The target was a C-type lectin domain-containing protein from Ovalentaria: MKKDKKTFYLIEEKKNWTQAQSYCRSHYTDFASGLNQVDGEEVKGLCNNSTFSAWVGLFRDRWRWSDGSNFSFRYWDMQLFNDTQSNKTCAMTLLNRSGKWSSDECDKEKPFFCYDDKLILIKENKTWEEALDYCRTFHRDLVSITNPQEQGWVQDKASNASSPFVWLGLRYSCTLDLWFWVNDQLVCSEKWGKNGMTEECDVAVGMQSGGQYEWFSQTDNEIFNFVCFK

The starting design was a 90-residue minibinder: MSELEKIKELFRRAGRRNPDDANKVVREGYEEAEKLGVNLKDLPKSEKYEILRVIFRVLQDMIDYLRSKGYSDETVAEAKAVYNRVDLKR

Modelled complex:
């Protein structure tokens, strides 16, 4: 069974729950639903992370997800969560406690998670430049990965690939000695495999389509499947 | 004008001088920086990103120009190849 996992985005600007919901609905698909485990090591991999909790799209009049998703899975922190407090009717994920949930007053301002289904795997083998051109012509751009959560969602797409790697939008400029994402994102979160980084001209980066989903430099004339932002 | 702004202007000027040859734009910009005694590889990463953005802007403008004037797909593709890799090869 193939599944389309949601791509979750941490918004570090602090907003109250209602403001965060409005932001997610206007800039993404909706407030995050179904977000469960967040590894503390993944949090440390974020560029500007000083955040220990973030709003998710769960709230109580009766606990339900903002996007109407089925509320059956529970991930409450058994030490901190106390459902007997009538004024704590919005849910947050605790980034310093593996993403377990607790509640707080909805008027509190916090960072928040949105989701979007923004990724598409293209199951066609193309060179890196052909893949980039395809993404820029028919979608938005070849994918970039700026945090551990994005790594997880890209690797979920990559698991369906028919090639041993999928192209990412990461390339080396040997003139500048610089790794760069083609969409102008900073390179700050990395998943290089052992000896996977090779700083040479004519290389770009592929993610393994299985195993540990690590990054490897590949000559840009190799042909692989690839992941675009839609 | 700071050293970084001088380098950025070298690439903009190379673009104006070479409106249909992406390799020349990149080569001239790097060669002129070298004549100023600047080793681009030694710059702080933030300054490298600023230079990269200027190169992208100049080459995107060239690609748009070539398409607007009806240049062949092959000519446009040559400029795009330089744009995509921003590398002098060799």
């Amino acid at each position: 069974m193939k599944k389309d996992k949601k791509t979750f985005y941490l918004i570090e600007e602090k907003k109250n729950w209602t403001q965060a919901q409005s932001y997610c609905r206007s800039h993404y698909t909706d407030f995050a639903s179904g977000l469960n485990q967040v590894d503390g090591e993944e949090v440390k991999g974020l560029c500007n992370n000083s955040t220990f909790s973030a709003w998710v799209g769960l709230f109580r009049d009766r606990w339900r997800w903002s996007d109407g998703s089925n509320f059956s899975f529970r991930y409450w922190d058994m030490q901190l969560f106390n459902d007997t407090q009538s004024n704590k009717t919005c849910a947050m994920t605790l980034l310093n406690r593996s993403g377990k949930w607790s509640s707080d007053e909805c008027d509190k301002e916090k960072p928040f998670f949105c989701y979007d289904d923004k990724l598409i795997l293209i199951k066609e083998n193309k060179t890196w430049e052909e893949a980039l051109d395809y993404c820029r012509t028919f979608h938005r751009d070849l994918v970039s990965i700026t945090n551990p959560q994005e790594q997880g969602w890209v690797q979920d797409k990559a698991s369906n690939a028919s090639s041993p790697f999928v192209w990412l939008g990461l390339r080396y400029s040997c003139t500048l000695d610089l790794w760069f994402w083609v969409n102008d994102q900073l390179v700050c979160s990395e998943k290089w495999g052992k000896n996977g980084m090779t700083e040479e001209c004519d290389v770009a980066v592929g993610m393994q389509s299985g195993g540990q989903y690590e990054w490897f430099s590949q000559t840009d004339n190799e042909i692989f499947n690839f992941v675009c932002f839609k | 004008m700071s050293e970084l702004e001088k380098i950025k202007e070298l690439f903009r000027r190379a673009g104006r001088r070479n409106p249909d040859d992406a390799n020349k734009v990149v080569r001239e910009g790097y060669e002129e920086a070298e004549k100023l005694g600047v080793n681009l590889k030694d710059l702080p990463k933030s300054e490298k990103y600023e230079i990269l953005r200027v190169i992208f802007r100049v080459l995107q403008d060239m690609i748009d120009y070539l398409r607007s004037k009806g240049y062949s797909d092959e000519t446009v593709a040559e400029a795009k190849a330089v744009y995509n890799r921003v590398d002098l090869k060799r």

The site centred on target residues 171–187, where strands and loops presented hydrophobic side chains (L176, L178, F180, L186), accessible backbone groups, and the acids D177 and D184. Binder helix 3 lay against this surface, while helix 4 reached a target helix bearing E129, L132 and D133. Binder loops met target residues 173–177. Throughout, residues numbered up to 90 belong to the binder and higher numbers to the target.

All structures and outcomes came from computation, and none was measured experimentally. Each variant was compared with its parent, the best design up to that point, and replaced it only by ranking better.

Y30L/L52E/D87F ranked worse than the starting design. In the parent, Y30 in helix 2 rested on target T175, L52 in helix 3 lay against L176 and F180, and loop residue D87 hydrogen-bonded to T175. The variant could not be placed reliably. A charge facing hydrophobic residues and the removal of a polar partner for T175 were both plausible costs.

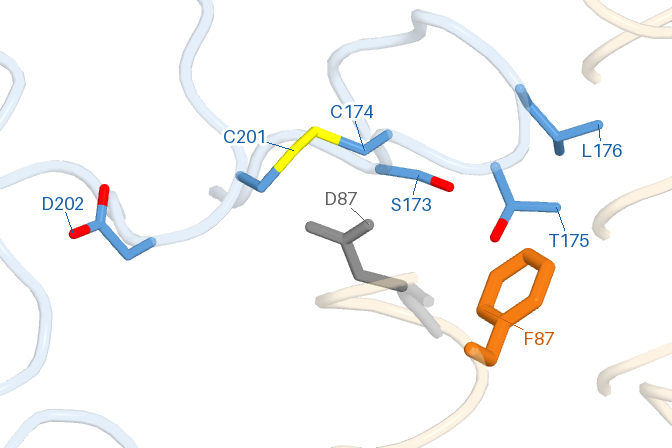
D87F near target S173–L176 and D202, with the old side chain gray, the new one orange and target residues blue. Each close-up shows one of several predicted models, with close polar atoms joined by dashes; the text follows the consensus of the predictions, so the two can differ.

K45L/R85G was predicted to diminish binding. K45 in helix 3 had touched target L178, while R85 in helix 4 had paired with E129 and leaned on R171. No dependable bound structure emerged. Glycine cannot form that salt bridge and tends to loosen helices, although its effect was not separated from that of K45L.

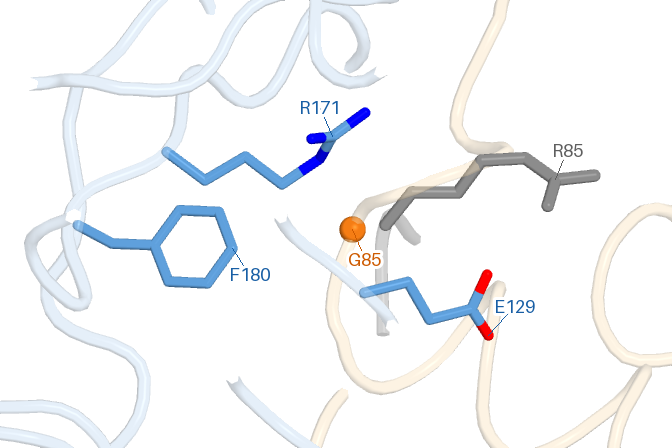
R85G with target E129, R171 and F180.

S68E left the ranking about the same. Neither serine nor glutamate at this helix 3 position kept in touch with the target, which probably explained why the added charge mattered little.

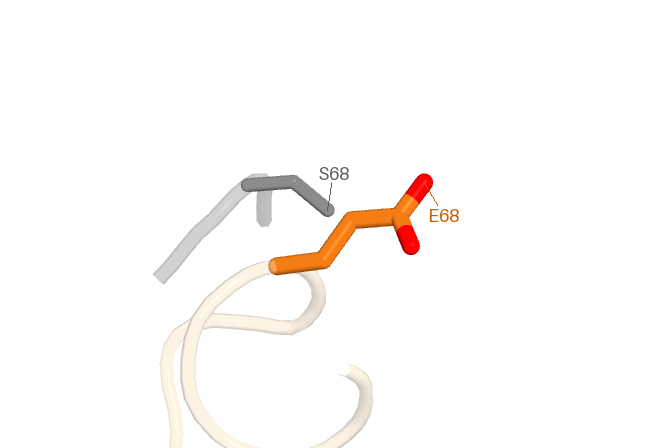
S68E, with no target residue near enough to be drawn.

With L52F, predicted affinity held steady. The ring kept leucine's contacts with target L176 and F180 and also reached D184. Elsewhere, binder R85 gained a salt bridge to D202 and D87 met C174, but K48 lost its packing against L176. The hydrophobic patch seemed to accept a larger side chain without rewarding it.

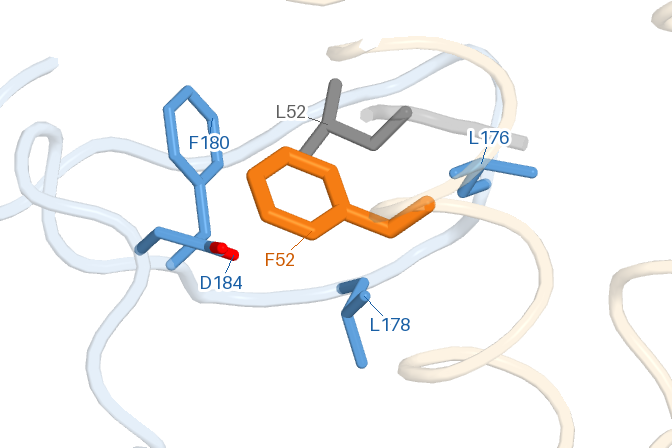
L52F with target L176, L178, F180 and D184.

Predicted affinity fell sharply with K45L/Y49E/L88V. In the parent, Y49 in helix 3 spread across target L178, F180 and L186 and hydrogen-bonded to the W179 backbone. K45 also touched L178, and the backbone of loop residue L88 bonded to T175. The variant's placement was uncertain. Glutamate would cover this hydrophobic patch poorly and might be repelled by nearby acids, but no single substitution could be blamed.

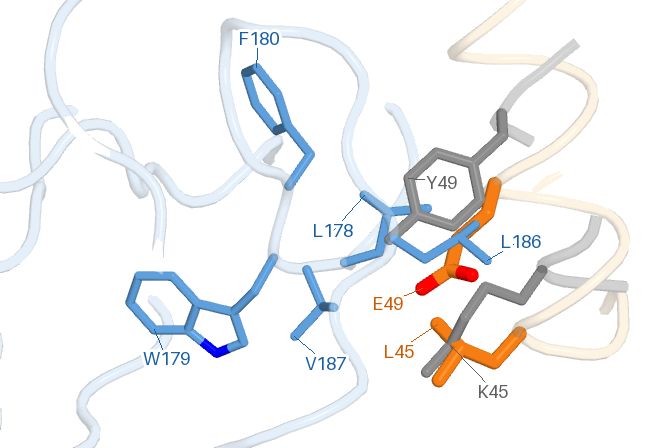
Y49E and K45L with target L178, W179, F180 and L186.

R53N ranked level with the parent. Arginine in helix 3 had formed a salt bridge with target D184, which asparagine hardly reached. New contacts from binder F56 to D184, R85 to D202 and D87 to S173 may have compensated, or the original bridge may have contributed little.

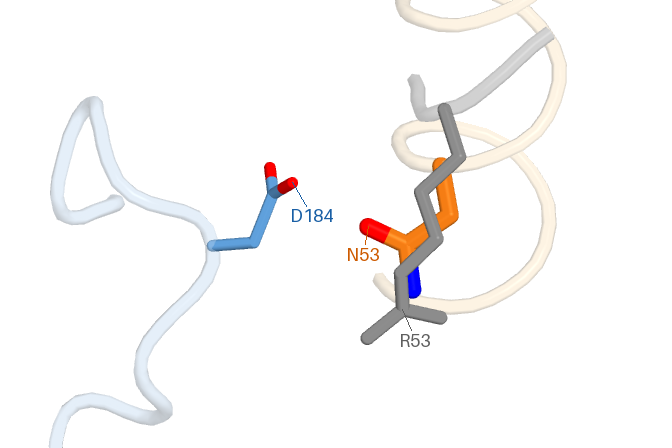
R53N with target D184.

Y49Q/D87L ranked worse. Glutamine traded tyrosine's broad packing for a hydrogen bond to target D184, and leucine traded aspartate's bond to T175 for contact with F180. The binder shifted: L88 met target R171, while helix 4 lost contacts with E129, L132 and R171. The replaced residues may therefore have helped hold the whole binder in position.

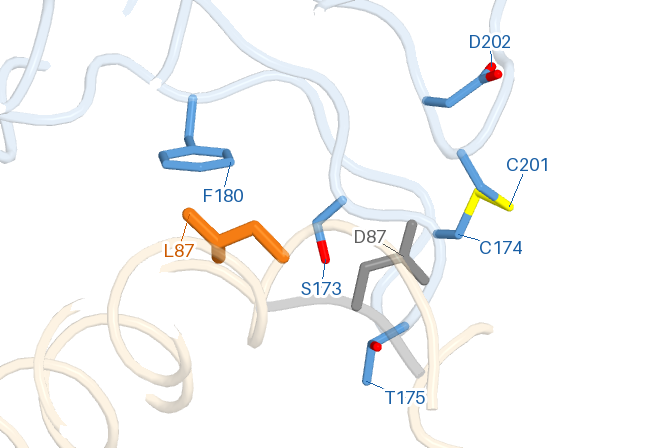
D87L with target S173, C174, T175 and F180.

K41A/K48T/A81G was predicted to diminish binding greatly. Loop residue K41 had hydrogen-bonded to the backbone of target C174, and K48 in helix 3 to that of L176 and D177, with both lysines also packing along this stretch. A81 in helix 4 had only grazed E129. Modelling gave no trustworthy complex, but the shorter side chains probably could not reach those backbone groups, and glycine may have weakened helix 4.

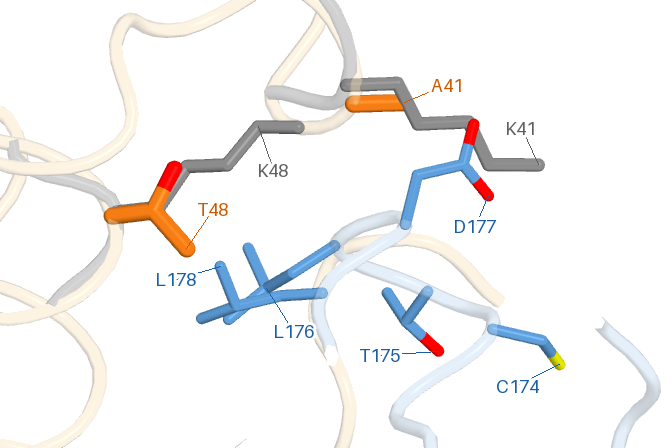
K41A and K48T near target C174–L178, with the variant laid onto the parent's pose.

R85Y made no appreciable difference to predicted affinity. Tyrosine replaced the salt bridge to target E129 with a hydrogen bond, stayed against R171, and added packing with W128, E129 and D220. Broader contact apparently made up for the lost charge pairing.

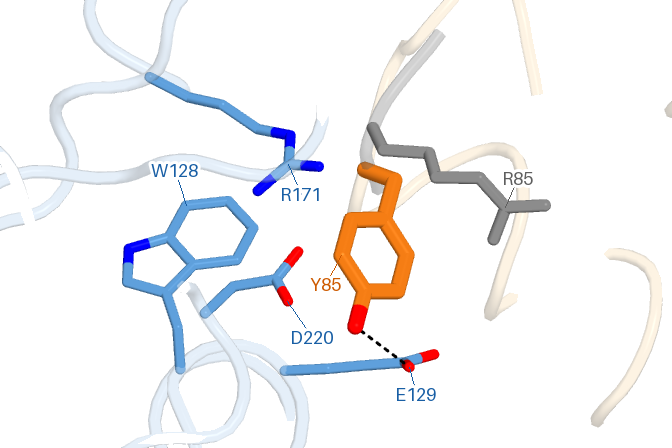
R85Y with target W128, E129, R171 and D220.

Y49R also ranked about the same. Arginine gave up tyrosine's contacts with target L178, W179 and F180 but stayed against L186, formed a salt bridge with D184, and bonded to the backbone of D184 and Q185. A long, positive side chain seemed to offer a comparable way of using this acid-edged patch.

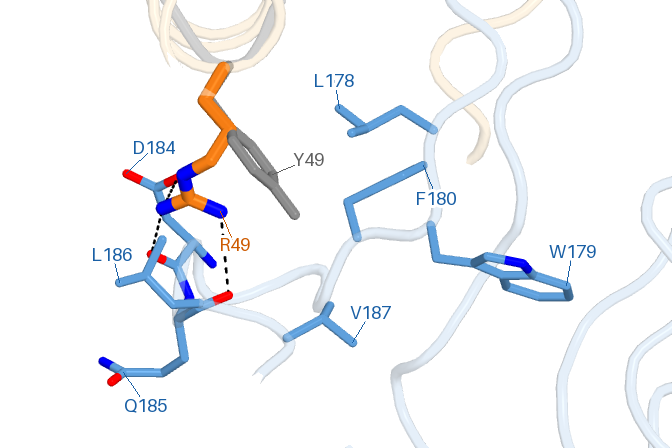
Y49R with target L178, F180, D184, Q185 and L186.

A81S ranked far better and became the parent. Where alanine had scarcely touched target E129, the serine hydroxyl hydrogen-bonded to it. Binder V26 also met T175, R85 paired with D202, and D87 settled against S173. The latter two contacts had appeared with R53N without benefit, so the new bond to E129 was the likelier explanation. Serine supplied a donor for the carboxylate while adding very little bulk.

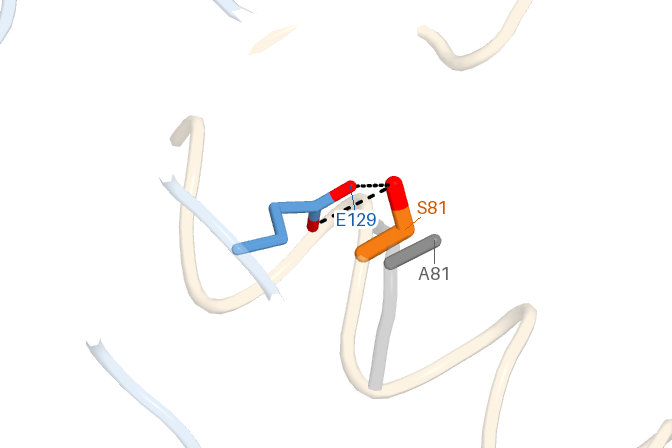
A81S with target E129.

On this parent, Y49R/D87R made predicted affinity fall steeply. R49 again engaged target D184 and L186. D87 had been hydrogen-bonded along S173, C174 and T175, whereas R87 lost those bonds, touched C201 and brought its positive charge close to R171. Since Y49R alone had been neutral, D87R was the more likely cause, although that comparison involved a different parent.

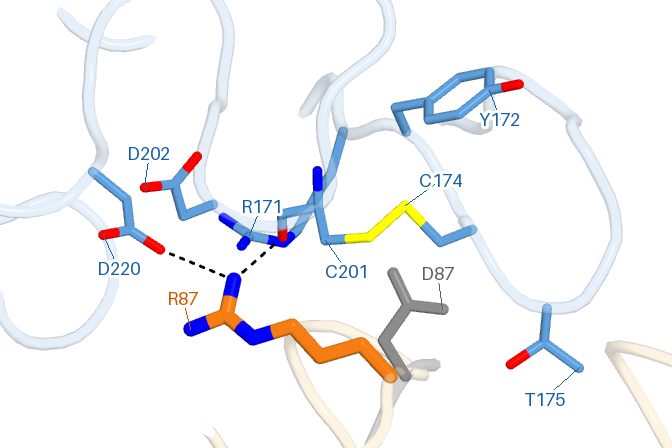
D87R with target R171, C174, T175 and C201.

L40K ranked worse. The loop leucine had rested against target L176, while lysine instead lay against D177 and bonded to the C174 backbone. The new polar interaction apparently did not repay the loss of hydrophobic contact.

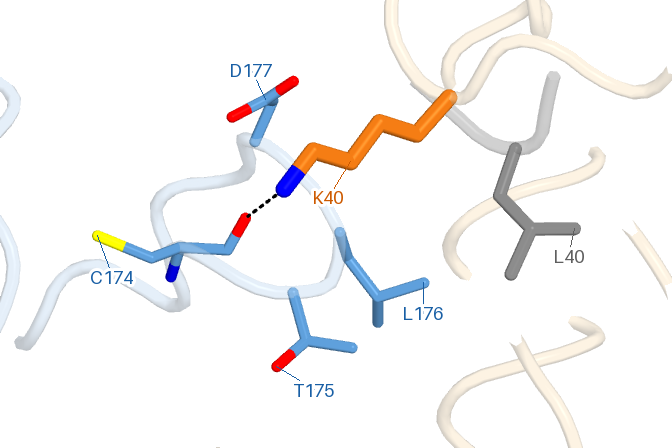
L40K with target C174, T175, L176 and D177.

F56K/Y83K/L88Y was predicted to boost binding, and all three substitutions were carried forward. In helix 3, F56 had lain against target F180, whereas K56 formed a salt bridge with D184 and bonded to the V182 backbone. Binder R53 lost its own bridge to D184. Position 83 in helix 4 gave up a faint contact with R136, and Y88 only brushed T175. Elsewhere, binder Y30, L52 and R90 gained contacts with L176, L178 and T175, respectively. Lysine's fit to the acid and backbone beside the hydrophobic patch offered a plausible explanation, but F56K was never tested alone.

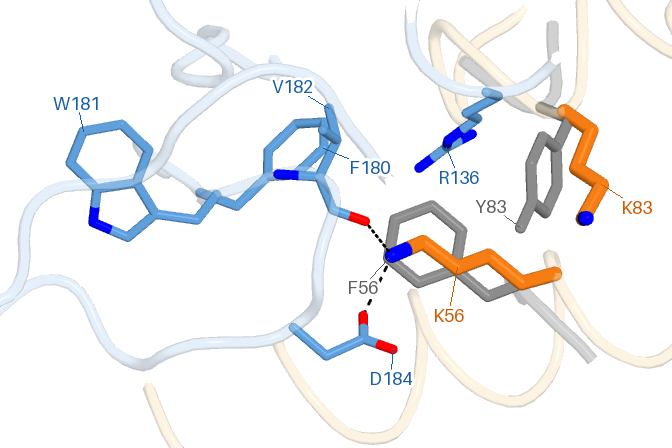
F56K and Y83K with target R136, F180, V182 and D184.

K41N left predicted affinity essentially unchanged and was not kept. Asparagine stayed against target D177 but lost lysine's contact with T175. Changes elsewhere may have balanced out: binder K48 gained a salt bridge to D177 and V86 a backbone bond to S173, while Y30 and L40 lost their packing against L176.

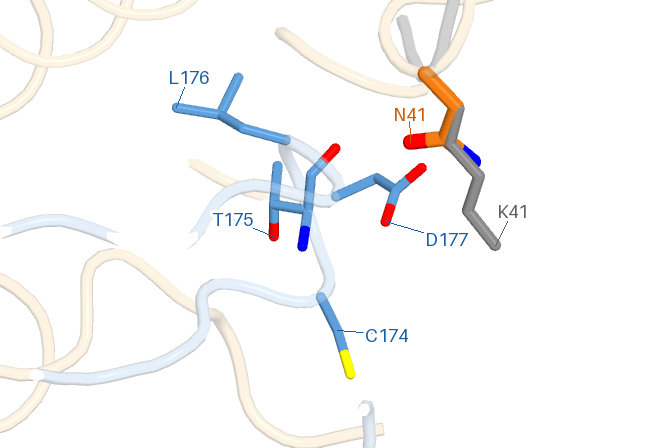
K41N with target C174, T175, L176 and D177.

Predicted affinity rose with Y30V/K41R, which became the parent. Tyrosine had covered target T175 and L176, whereas valine made only glancing contact with T175. Arginine kept the contact with D177 and hydrogen-bonded to the C174 backbone, an interaction suited to its long reach and guanidinium group. The bonds from K48 to D177 and V86 to S173 appeared here too, as in the neutral K41N, so they were unlikely to be the whole explanation. The contributions of the two substitutions remained unresolved.

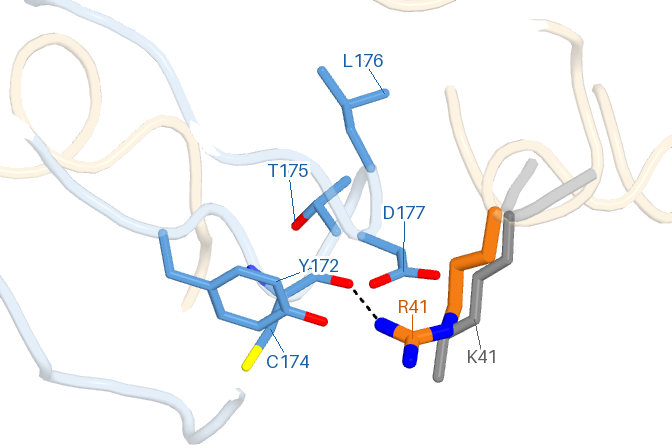
K41R with target Y172 and C174–D177.

N84S/R85E/D87E ranked worse. In helix 4, S84 exchanged asparagine's contacts with target L132 and R136 for packing against W128 and a hydrogen bond to E129. R85 had formed salt bridges with E129, D202 and D220, but E85 put a negative charge near E129 and D220. E87 preserved aspartate's contacts along S173–T175. Charge reversal at position 85 was thus the most plausible cost, though it was not isolated.

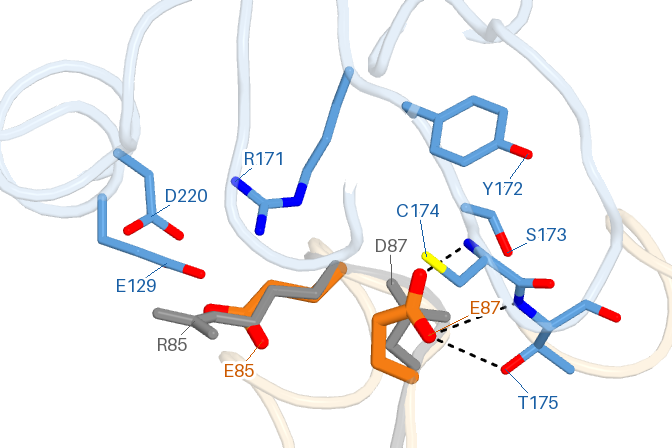
R85E and D87E with target E129, R171, S173–T175 and D220.

V26N/K45V/D87V was predicted to diminish binding. Position 26 in helix 2 lost its slight contact with target T175, and V45 scarcely reached L178. V87 still touched C174 but lacked aspartate's hydrogen bonds to C174 and T175. Binder Y49 also lost contact with F180, and R85 its bridge to D202. The result fitted a preference for a hydrogen-bond acceptor at position 87, although reduced packing could also have contributed.

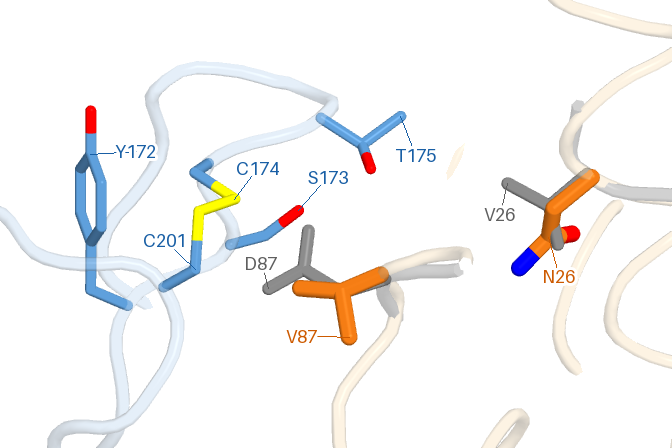
D87V and V26N with target Y172–T175 and C201.

The best design overall carried Y30V/K41R/F56K/A81S/Y83K/L88Y, had a confidently predicted interface, and ranked far better than the start: MSELEKIKELFRRAGRRNPDDANKVVREGVEEAEKLGVNLRDLPKSEKYEILRVIKRVLQDMIDYLRSKGYSDETVAEAKSVKNRVDYKR

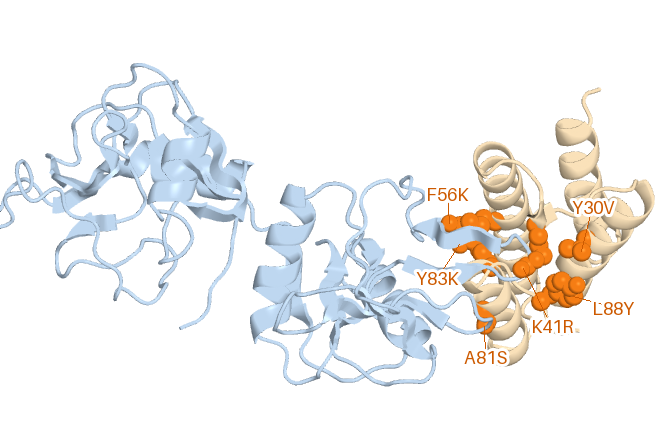
The whole final complex, with the target pale blue, the binder pale orange and side chains that differ from the start as orange spheres.

Taken together, the predictions favored a binder that covered the target's hydrophobic patch and hydrogen-bonded around its edges. Binder L40, Y49 and L52 covered target L176, L178, F180 and L186, helped by the long side chains of K45 and K48. Phenylalanine was tolerated at position 52 and arginine at 49. Around the patch, the favored design used long, positive side chains at 41, 48 and 56 to reach the target backbone and the acids D177 and D184, although asparagine was also tolerated at 41.

On helix 4, the clearest preference was for a small hydrogen-bond donor, serine, at 81 opposite target E129. Position 85 accepted arginine or tyrosine, both able to engage that acid, while K80 paired with D133 and N84 met L132 and R136. In the following loop, aspartate at 87 suited target S173–T175, and glutamate made the same contacts. The substitutions tried at 53 and 68 mattered little.

The predictions argued against replacing the hydrophobic residue at 40 with lysine. Less certainly, because these changes came only in combinations, they also disfavored acids at 49, 52 or 85, glycine at 81 or 85, shortening 41 and 48 together, and hydrophobic or positive side chains at 87.